The target is a SpoVG family protein from Acidobacteriota: MQTTTQGDTLIVKISPNDAGNPPGKLADAELHFAEGPLSGLKMIGFAIWERRGGGGRNVTFPARQYSVNGERRSFALLRPIVDTNAQERVRDLILQAYAVHEAAL

The starting antibody Fv, numbered sequentially along each chain: VH: QVQLVQSGAEVKKPGSSVKVSCKASGYIFINYAIHWVRQAPGQGLEWMGEISLAFGTKDYNQRFKGRVTITADESTSTAYMELSSLRSEDTAVYYCARSPLSSISPFDIWGQGTLVTVSS VL: DIVMTQTPLSLSVTPGQPASISCRSSQSLLYRKGINALHWYLQKPGQSPQLLIYEASKRFSGVPDRFSGSGSGTDFTLKISRVEAEDVGVYYCMQTYGAPITFGQGTKLEIK

The predicted pose of the binder on its target:
């Protein structure tokens, strides 16, 4: 049963949170780009979290912090241009890579 | 100064709805989850649900049978809780509270509470 | 749902004397790496709850050291070594191990 694809053009690297600190964080993740104008680059700062009650897993995206009128704000660096499902595809890819990593332990 | 400031007290009739706001300041809003907790007069605390913009998730206590809707507006750093089909037993003080994203984290900052009175 | 049971439900204490409040959960709150998802709050009269102890034994910032928490798994205790007048209110334990998040019934502490 498997896997949607895309491992060969976009590689997900999993770094487990073996220390368990903070509690609830399972791993950090990176996107490594194998093809195109981003080839040889990576995007860091993704994290994988356990949901309360064991109902699944969540992903946080790397985000930029900034100030607006003295208020600190944050928003994801990887955002949809039009397709609101675009982040979900990346989230699914990361979670799938984590499931593979977890199964290989 | 980190704080959560809630909207003012409300008096409602049975069958109507109430929407309570919770304005966050002093921290980066999306880095924390917002929870809603209520307390009927002379009673204990009851968790209603949570929203996390960082995760894109909402979770609700099933005891409210889908009557609770929790939303948030990142641009105003404000969370909302709407309770529909109000009954007299929904008379309570409603609190918002924040937690770090860890699934086991405590609620470290609470709003001042909003009294909602439901009477005919 | 995880049921949280506090004892006693009411406590009357002479100033300067110790107080102890028990919290028992219907299932283990022991999370990964030995951390318990159990927290203690004080609700002073007319106020919002305030965090005292988190993860069973960790004192929150600004909380006096006369407050301490202990226990693991299903049995937890909050202790106040010397009760002061400002400690009056209702104490709640709260679990964040599972959804829904649940509280104990509360323990009302009074000065006699």
């Amino acid at each position: 049963m498997q896997t949607t694809t895309q491992g060969d053009t976009l590689i997900v690297k999993i770094s487990p949170n073996d220390a368990g600190n903070p509690p609830g964080k399972l791993a950090d993740a990176e996107l490594h780009f194998a093809e195109g104008p981003l080839s040889g680059l990576k995007m860091i700062g993704f994290a994988i979290w356990e949901r309360r009650g064991g109902g699944g897993r969540n992903v946080t995206f790397p985000a930029r912090q900034y100030s607006v009128n003295g208020e600190r704000r944050s928003f994801a660096l990887l955002r949809p241009i039009v397709d609101t499902n675009a982040q979900e595809r990346v989230r699914d890819l990361i979670l799938q890579a984590y499931a593979v990593h977890e199964a290989a332990l | 100064q980190v704080q959560l400031v809630q909207s003012g007290a409300e008096v409602k009739k049975p069958g109507s709805s109430v929407k309570v706001s919770c304005k966050a300041s002093g921290y980066i809003f999306i880095n924390y989850a917002i929870h809603w907790v209520r307390q009927a007069p002379g009673q204990g605390l009851e968790w209603m649900g949570e929203i996390s913009l960082a995760f894109g998730t909402k979770d609700y206590n099933q005891r409210f049978k889908g009557r609770v809707t929790i939303t948030a507006d990142e641009s105003t750093s404000t969370a909302y809780m709407e309770l529909s089909s109000l009954r007299s037993e929904d008379t309570a003080v409603y609190y918002c509270a924040r937690s770090p994203l860890s699934s086991i984290s405590p609620f470290d900052i609470w709003g001042q509470g909003t009294l909602v009175t439901v009477s005919s | 749902d995880i049921v949280m049971t506090q004892t006693p439900l009411s406590l009357s204490v002479t100033p300067g004397q110790p107080a102890s409040i028990s919290c028992r959960s219907s299932q283990s709150l022991l999370y990964r790496k030995g951390i318990n998802a159990l927290h203690w709050y004080l609700q002073k009269p007319g106020q919002s709850p305030q965090l005292l102890i988190y993860e069973a034994s960790k004192r929150f910032s600004g909380v006096p050291d006369r407050f301490s928490g202990s226990g693991s798994g299903t049995d937890f205790t909050l202790k106040i070594s010397r009760v002061e007048a400002e400690d009056v209110g209702v104490y709640y334990c709260m679990q964040t191990y599972g959804a829904p998040i649940t509280f104990g019934q509360g323990t009302k502490l009074e000065i006699k």

Every structure and outcome here is a computed prediction, and none is a laboratory measurement.

## Light-chain Tyr97

Does changing light-chain tyrosine 97 to phenylalanine improve binding? No, predicted binding is neither better nor worse. Either ring only grazes target Arg52 and Gly53, so the hydroxyl appears dispensable. The starting design remains the template, the best design so far and the basis of the next variant.

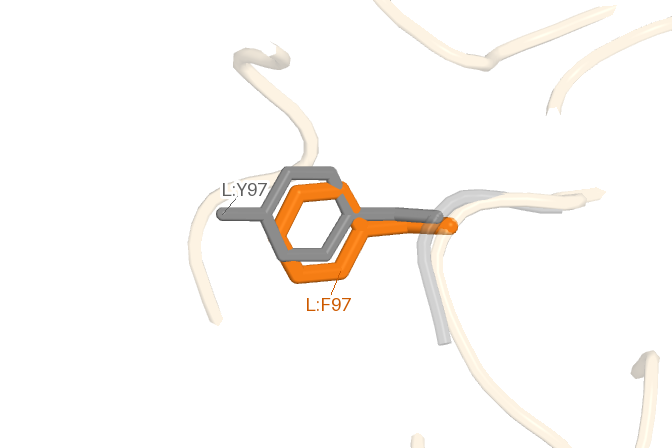
Light-chain tyrosine 97 to phenylalanine, with the old side chain gray and the new one orange; target residues, blue in close-ups, are too distant to appear here. Here and below, any dashes link polar atoms that lie close in one sampled model; a bond that most other predictions lack is treated as absent in the text.

## Heavy-chain Leu101

Suppose heavy-chain leucine 101 changes to phenylalanine: is the antibody a poorer binder? Yes, it is predicted to be far poorer. Leucine rests against target Trp49, whereas the variant cannot be placed reliably on the target. The larger, stiffer ring may not fit beside the tryptophan.

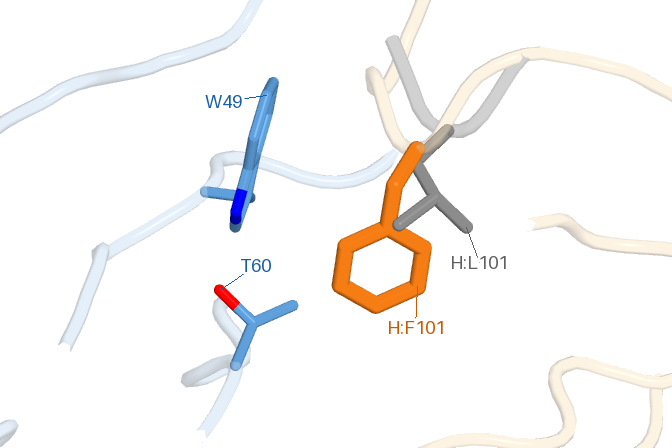
Heavy-chain leucine 101 to phenylalanine, beside target Trp49 and Thr60.

## Light-chain Ile101

How does changing light-chain isoleucine 101 to phenylalanine alter recognition? Predicted recognition worsens sharply. Isoleucine, in CDR-L3, lies against target Arg52. The variant yields no dependable complex, so crowding around that arginine is only a possible explanation.

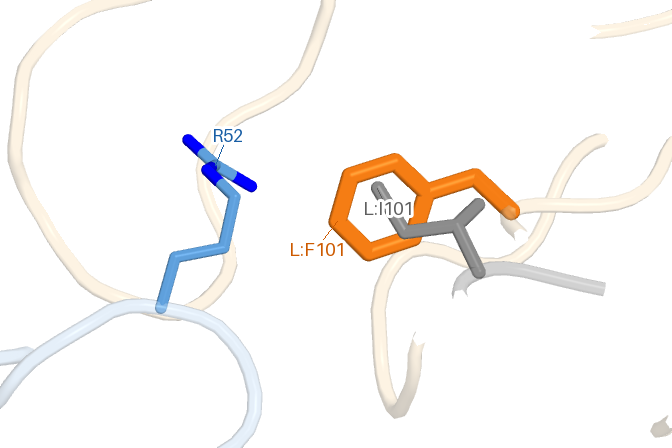
Light-chain isoleucine 101 to phenylalanine, beside target Arg52.

## Heavy-chain Ile30 and Ser102, light-chain Lys33

Does binding improve on changing heavy-chain isoleucine 30 to valine, heavy-chain serine 102 to arginine and light-chain lysine 33 to asparagine? No, the prediction is a large regression. In the template, Ile30 contacts target Ser74, while Ser102 and Lys33 hydrogen-bond to the target backbone at Pro23 and Asp18, respectively. The variant's placement is uncertain. Arginine may be too long for the serine's site, but no substitution can be blamed alone.

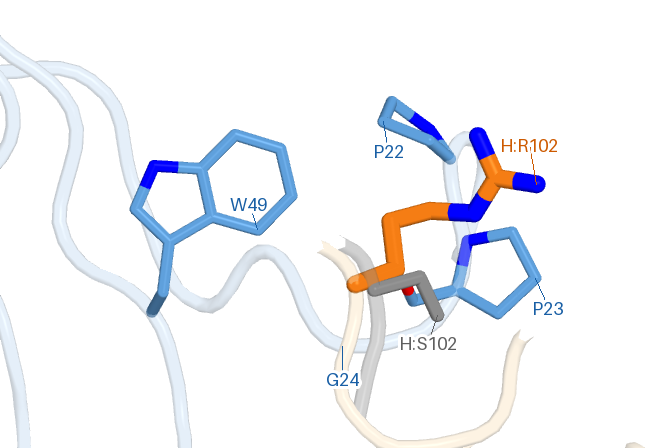
Heavy-chain serine 102 to arginine, near target Pro23, Gly24 and Trp49.

## Heavy-chain Ile30, Asp59 and Ile104

Suppose the heavy chain changes isoleucine 30 to histidine, aspartate 59 to lysine and isoleucine 104 to leucine: does binding suffer? Yes, predicted binding is much poorer. Ile30 and Ile104 sit against target Ser74 and Pro23, respectively, while Asp59 has no steady partner. No trustworthy arrangement emerges for the variant, and the effects of altered shape and reversed charge cannot be separated.

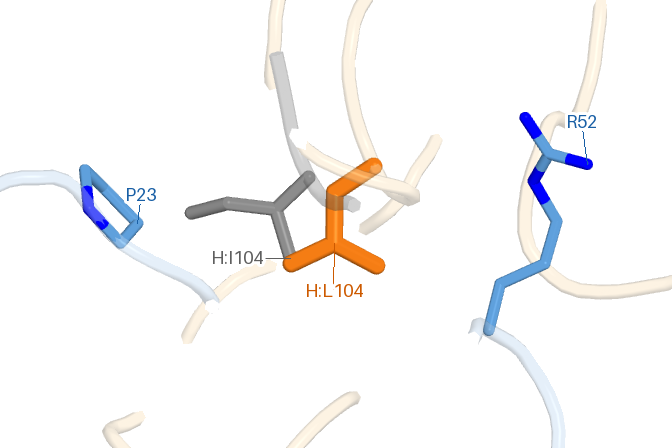
Heavy-chain isoleucine 104 to leucine, near target Pro23 and Arg52.

## Heavy-chain Asp59

What does changing heavy-chain aspartate 59 to glutamate do to recognition? Modelled recognition is essentially unchanged. Aspartate makes no consistent contact, and the longer glutamate only just reaches target Arg52. Heavy-chain Ser103 gains a hydrogen bond to the backbone of target Glu50, without evident benefit.

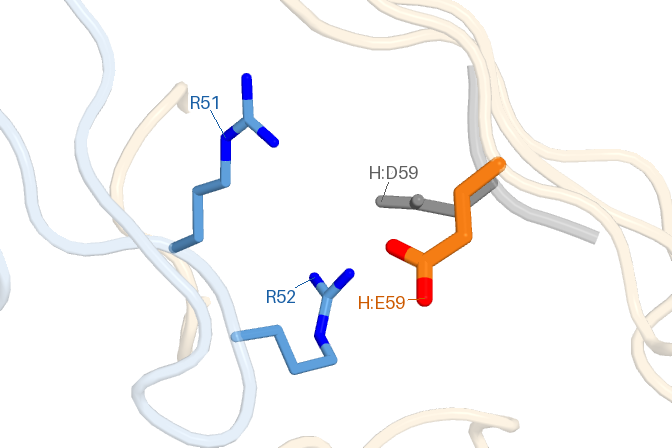
Heavy-chain aspartate 59 to glutamate, near target Arg51 and Arg52.

## Heavy-chain Ile30

Is changing heavy-chain isoleucine 30 to threonine an improvement? No, expected binding stays about level. The smaller side chain loosens the contact with target Ser74, while heavy-chain Ser103 gains contact with target Arg51 and a hydrogen bond to the target's Glu50 backbone. The starting design is still the template.

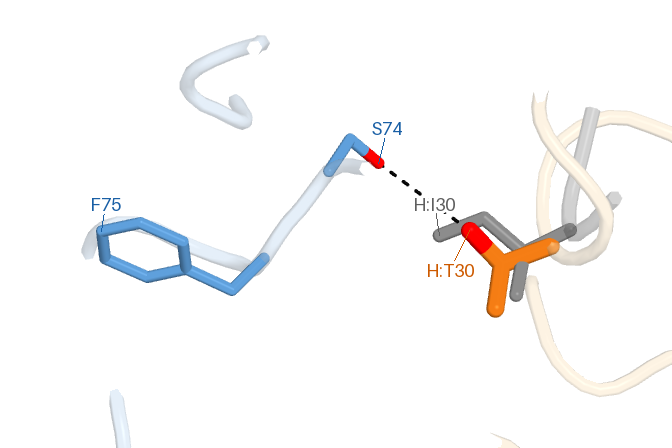
Heavy-chain isoleucine 30 to threonine, beside target Ser74 and Phe75.

## Light-chain Lys33

Suppose light-chain lysine 33 changes to asparagine on its own: is the binder poorer? No, it is predicted to be better, and it becomes the template. Lysine's hydrogen bond to the target's Asp18 backbone gives way to light contact with target Asp18, Ala19 and Gly20. Elsewhere, light-chain Arg32 settles against target Leu26, and heavy-chain Ser103 hydrogen-bonds to the target's Glu50 backbone. A shorter, neutral side chain may let neighbouring residues seat better.

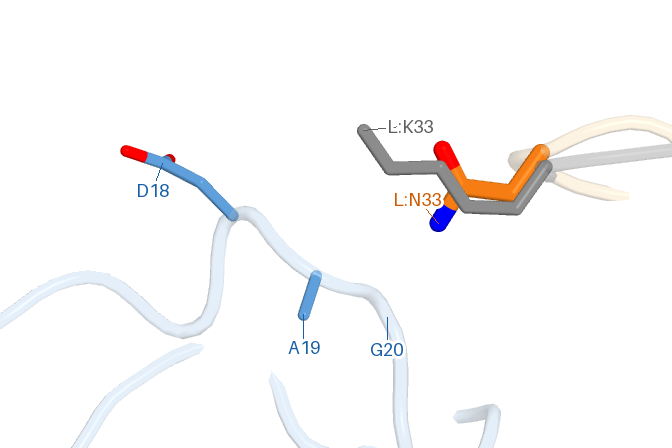
Light-chain lysine 33 to asparagine, beside target Asp18, Ala19 and Gly20.

## Heavy-chain Thr57

How does changing heavy-chain threonine 57 to isoleucine affect recognition? Predicted recognition improves, and this variant becomes the template. Threonine merely brushes target Asn58, whereas isoleucine lies against target Arg51, whose carbon stem may suit a nonpolar neighbour. Heavy-chain Glu50 also gains a salt bridge to that arginine, and light-chain Asn33 meets target Gly20 more closely.

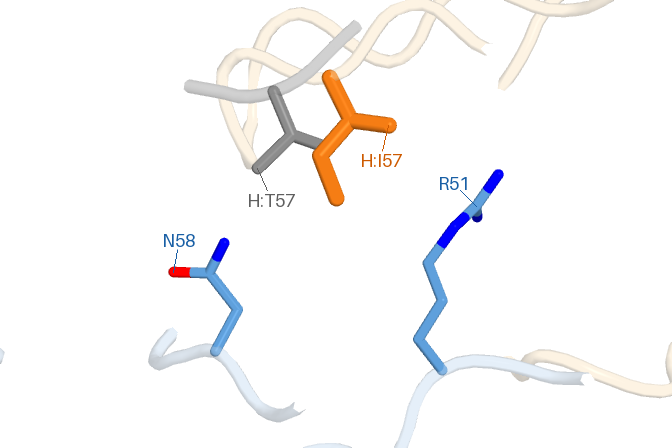
Heavy-chain threonine 57 to isoleucine, near target Arg51 and Asn58.

## Heavy-chain Ala33, Ile57 and Ser103

Does binding improve when the heavy chain changes alanine 33 to isoleucine, isoleucine 57 back to threonine and serine 103 to proline? Yes, an improvement is predicted, and all three substitutions enter the template.

Proline keeps serine's contact and backbone hydrogen bond with target Arg52, and trades contacts with target Glu50 and Arg51 for target Gly24. Heavy-chain Leu101 gains contact with target Trp49. Heavy-chain position 33 has no steady partner before or after, and Thr57 only skims target Arg51 and Asn58. Salt bridges disappear between heavy-chain Lys23 and target Glu71, and from heavy-chain Glu50 and Asp59 to target Arg51. Proline may stiffen CDR-H3 in a useful shape, but its contribution is not isolated.

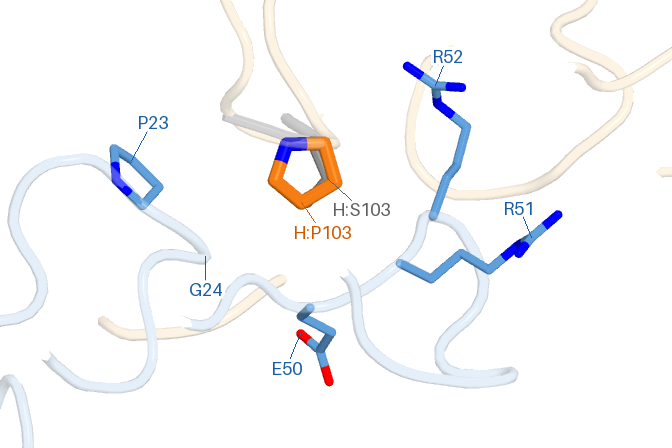
Heavy-chain serine 103 to proline, near target Gly24, Glu50, Arg51 and Arg52.

## Heavy-chain Thr57 revisited

Suppose heavy-chain threonine 57 changes to aspartate: does binding weaken? No, it is predicted to be about as good as before, and the template stays. Faint contacts become a salt bridge with target Arg51 and a hydrogen bond with target Asn58. Heavy-chain Glu50 and Phe55 also gain contacts in this patch. The cost of stripping water from charged groups may cancel those gains.

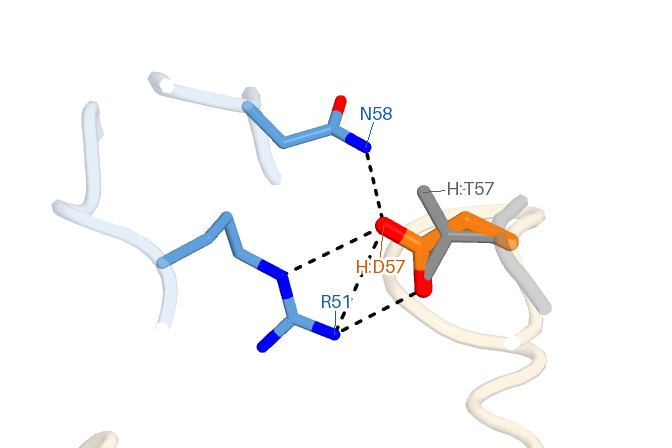
Heavy-chain threonine 57 to aspartate, near target Arg51 and Asn58.

## Heavy-chain Glu50 and Ser102, light-chain Arg32

How does recognition respond to changing heavy-chain glutamate 50 to glutamine, heavy-chain serine 102 to threonine and light-chain arginine 32 to glutamine? It worsens greatly in the prediction. The template pairs heavy-chain Glu50 with target Arg52, and light-chain Arg32 with target Glu50. Neutral glutamine can form neither salt bridge, and threonine adds a methyl group where serine bonds to the target's Pro23 backbone. Any of these could matter, and there is no reliable complex to inspect.

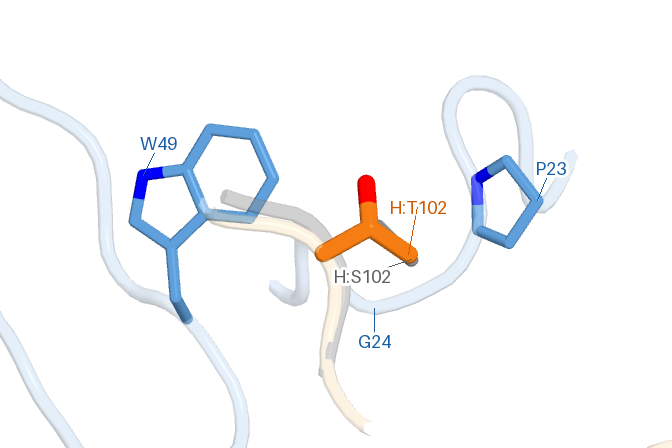
Heavy-chain serine 102 to threonine, near target Pro23, Gly24 and Trp49.

## Heavy-chain Glu50 and Phe55, light-chain Asn33

Is it an improvement to change heavy-chain glutamate 50 to glutamine, heavy-chain phenylalanine 55 to threonine and light-chain asparagine 33 to serine? No, computed binding falls steeply. Gln50 offers target Arg52 a hydrogen bond in place of a salt bridge. Thr55 keeps the ring's contact with target Asn58 but loses target Trp49 and Thr60. Ser33 loses the hydrogen bond that asparagine makes to the target's Gly20 backbone in this template. Together these losses probably outweigh the salt bridges regained by heavy-chain Lys23 and Asp59, especially as Lys23 also nears the like-charged target Arg73.

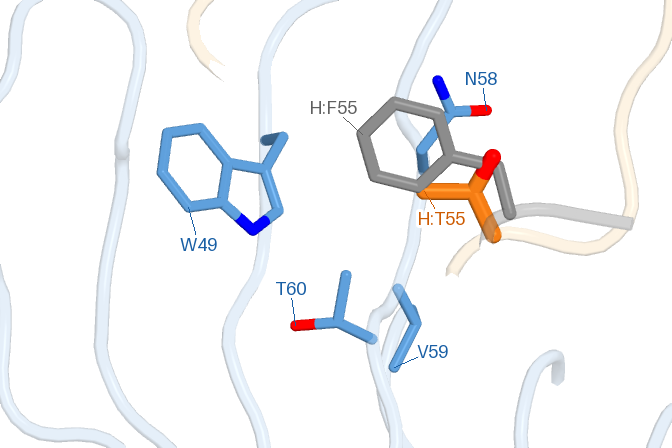
Heavy-chain phenylalanine 55 to threonine, near target Trp49, Asn58 and Thr60.

## Heavy-chain Ile30, Ser102 and Pro103

Suppose the heavy chain changes isoleucine 30 to serine, serine 102 to tyrosine and proline 103 to tyrosine: is the binder poorer? Yes, it is expected to be far poorer. Ser30 retains little contact with target Ser74. Tyr102 lies against target Pro22 and Pro23 but loses serine's hydrogen bond. Tyr103 keeps the backbone bond to target Arg52 while exchanging target Gly24 for Glu50 and Arg51. The rings find contacts yet may strain the loop, although the cause is not isolated.

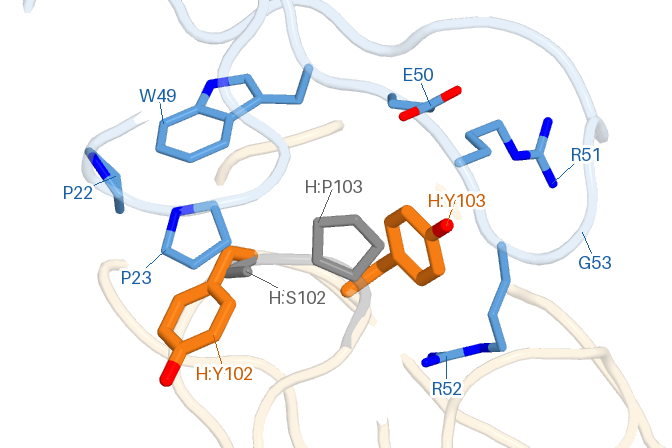
Heavy-chain serine 102 to tyrosine and proline 103 to tyrosine, near target Pro22, Pro23, Glu50, Arg51 and Arg52.

## Heavy-chain Ala54

How does changing heavy-chain alanine 54 to valine alter recognition? Predicted recognition hardly moves, and the template is kept. Alanine lightly touches target Val59 and Thr60. Valine fits more closely against the threonine, apparently adding too little to matter.

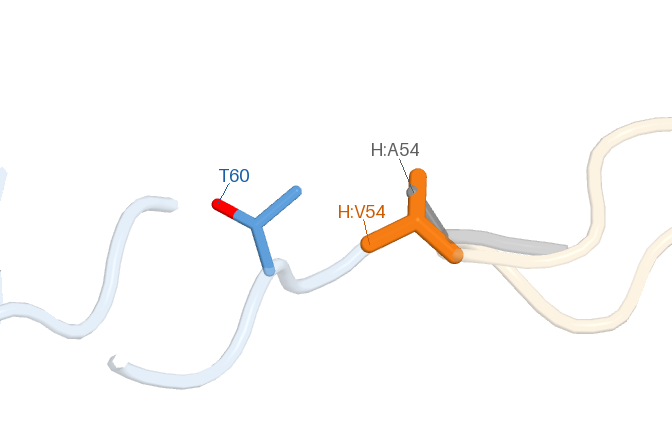
Heavy-chain alanine 54 to valine, beside target Thr60.

## Light-chain Tyr97 revisited

Does changing light-chain tyrosine 97 to phenylalanine improve the current template? No, modelled binding is about the same, and tyrosine stays. Either residue now makes a backbone-to-backbone hydrogen bond with target Gly53, which needs no side-chain hydroxyl.

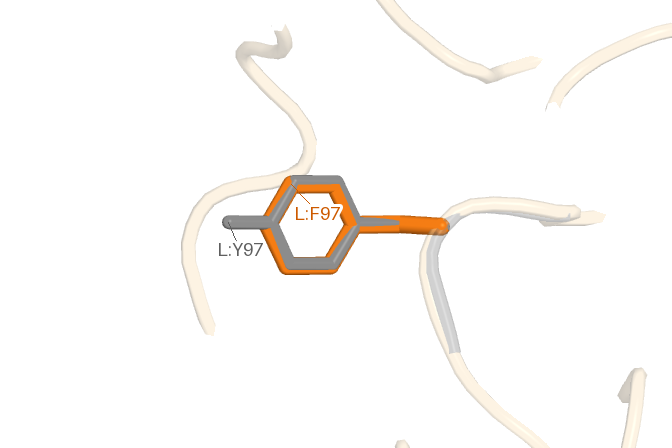
Light-chain tyrosine 97 to phenylalanine, with no target residue near enough to show.

## The resulting design

Which design comes out best? It is the one that changes light-chain lysine 33 to asparagine, heavy-chain alanine 33 to isoleucine and heavy-chain serine 103 to proline. Its predicted binding is far better than the starting design's, and its interface is modelled with confidence.

Its sequence: VH: QVQLVQSGAEVKKPGSSVKVSCKASGYIFINYIIHWVRQAPGQGLEWMGEISLAFGTKDYNQRFKGRVTITADESTSTAYMELSSLRSEDTAVYYCARSPLSPISPFDIWGQGTLVTVSS VL: DIVMTQTPLSLSVTPGQPASISCRSSQSLLYRNGINALHWYLQKPGQSPQLLIYEASKRFSGVPDRFSGSGSGTDFTLKISRVEAEDVGVYYCMQTYGAPITFGQGTKLEIK

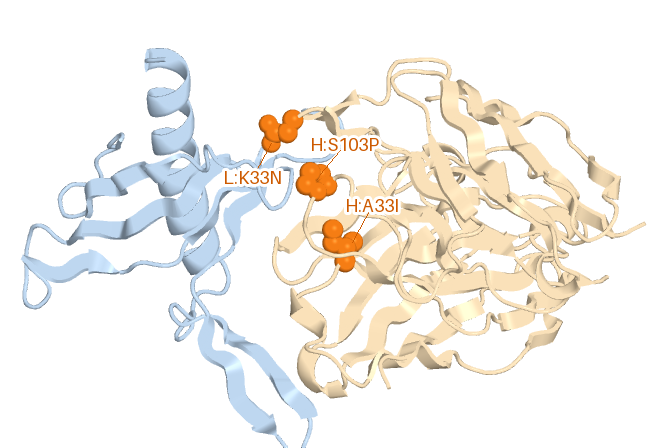
The final complex, with the target pale blue, the binder pale orange and side chains that differ from the start as orange spheres.

What does this target want from a binder? The predictions favor surrounding target Arg52 with an acid at heavy-chain 50, isoleucine at light-chain 101, and backbone hydrogen bonds from heavy-chain 103 and light-chain 96. Target Glu50 is met by a hydrogen bond from light-chain Tyr31 and the positive charge of light-chain Arg32. Target Trp49 takes an aromatic ring at heavy-chain 55 and leucine at heavy-chain 101, while the nonpolar heavy-chain Ile28 covers target Gln65 and Arg72 through Ser74.

Along the target loop from Gly20 to Gly24, the predictions favor compact residues: light-chain Asn33 and heavy-chain Ser102 to bond with its backbone, and heavy-chain Ile104 and light-chain Ile35 against its Pro23. Heavy-chain Pro103 also meets this loop, and is favored in combination with heavy-chain Ile33 and Thr57.

The predictions disfavor phenylalanine at position 101 of either chain, along with combinations that enlarge heavy-chain Ser102 or neutralize heavy-chain Glu50. Modest substitutions at heavy-chain 30, 54 and 59 and light-chain 97 are tolerated without gain, and added contacts, even salt bridges, do not by themselves ensure better predicted binding.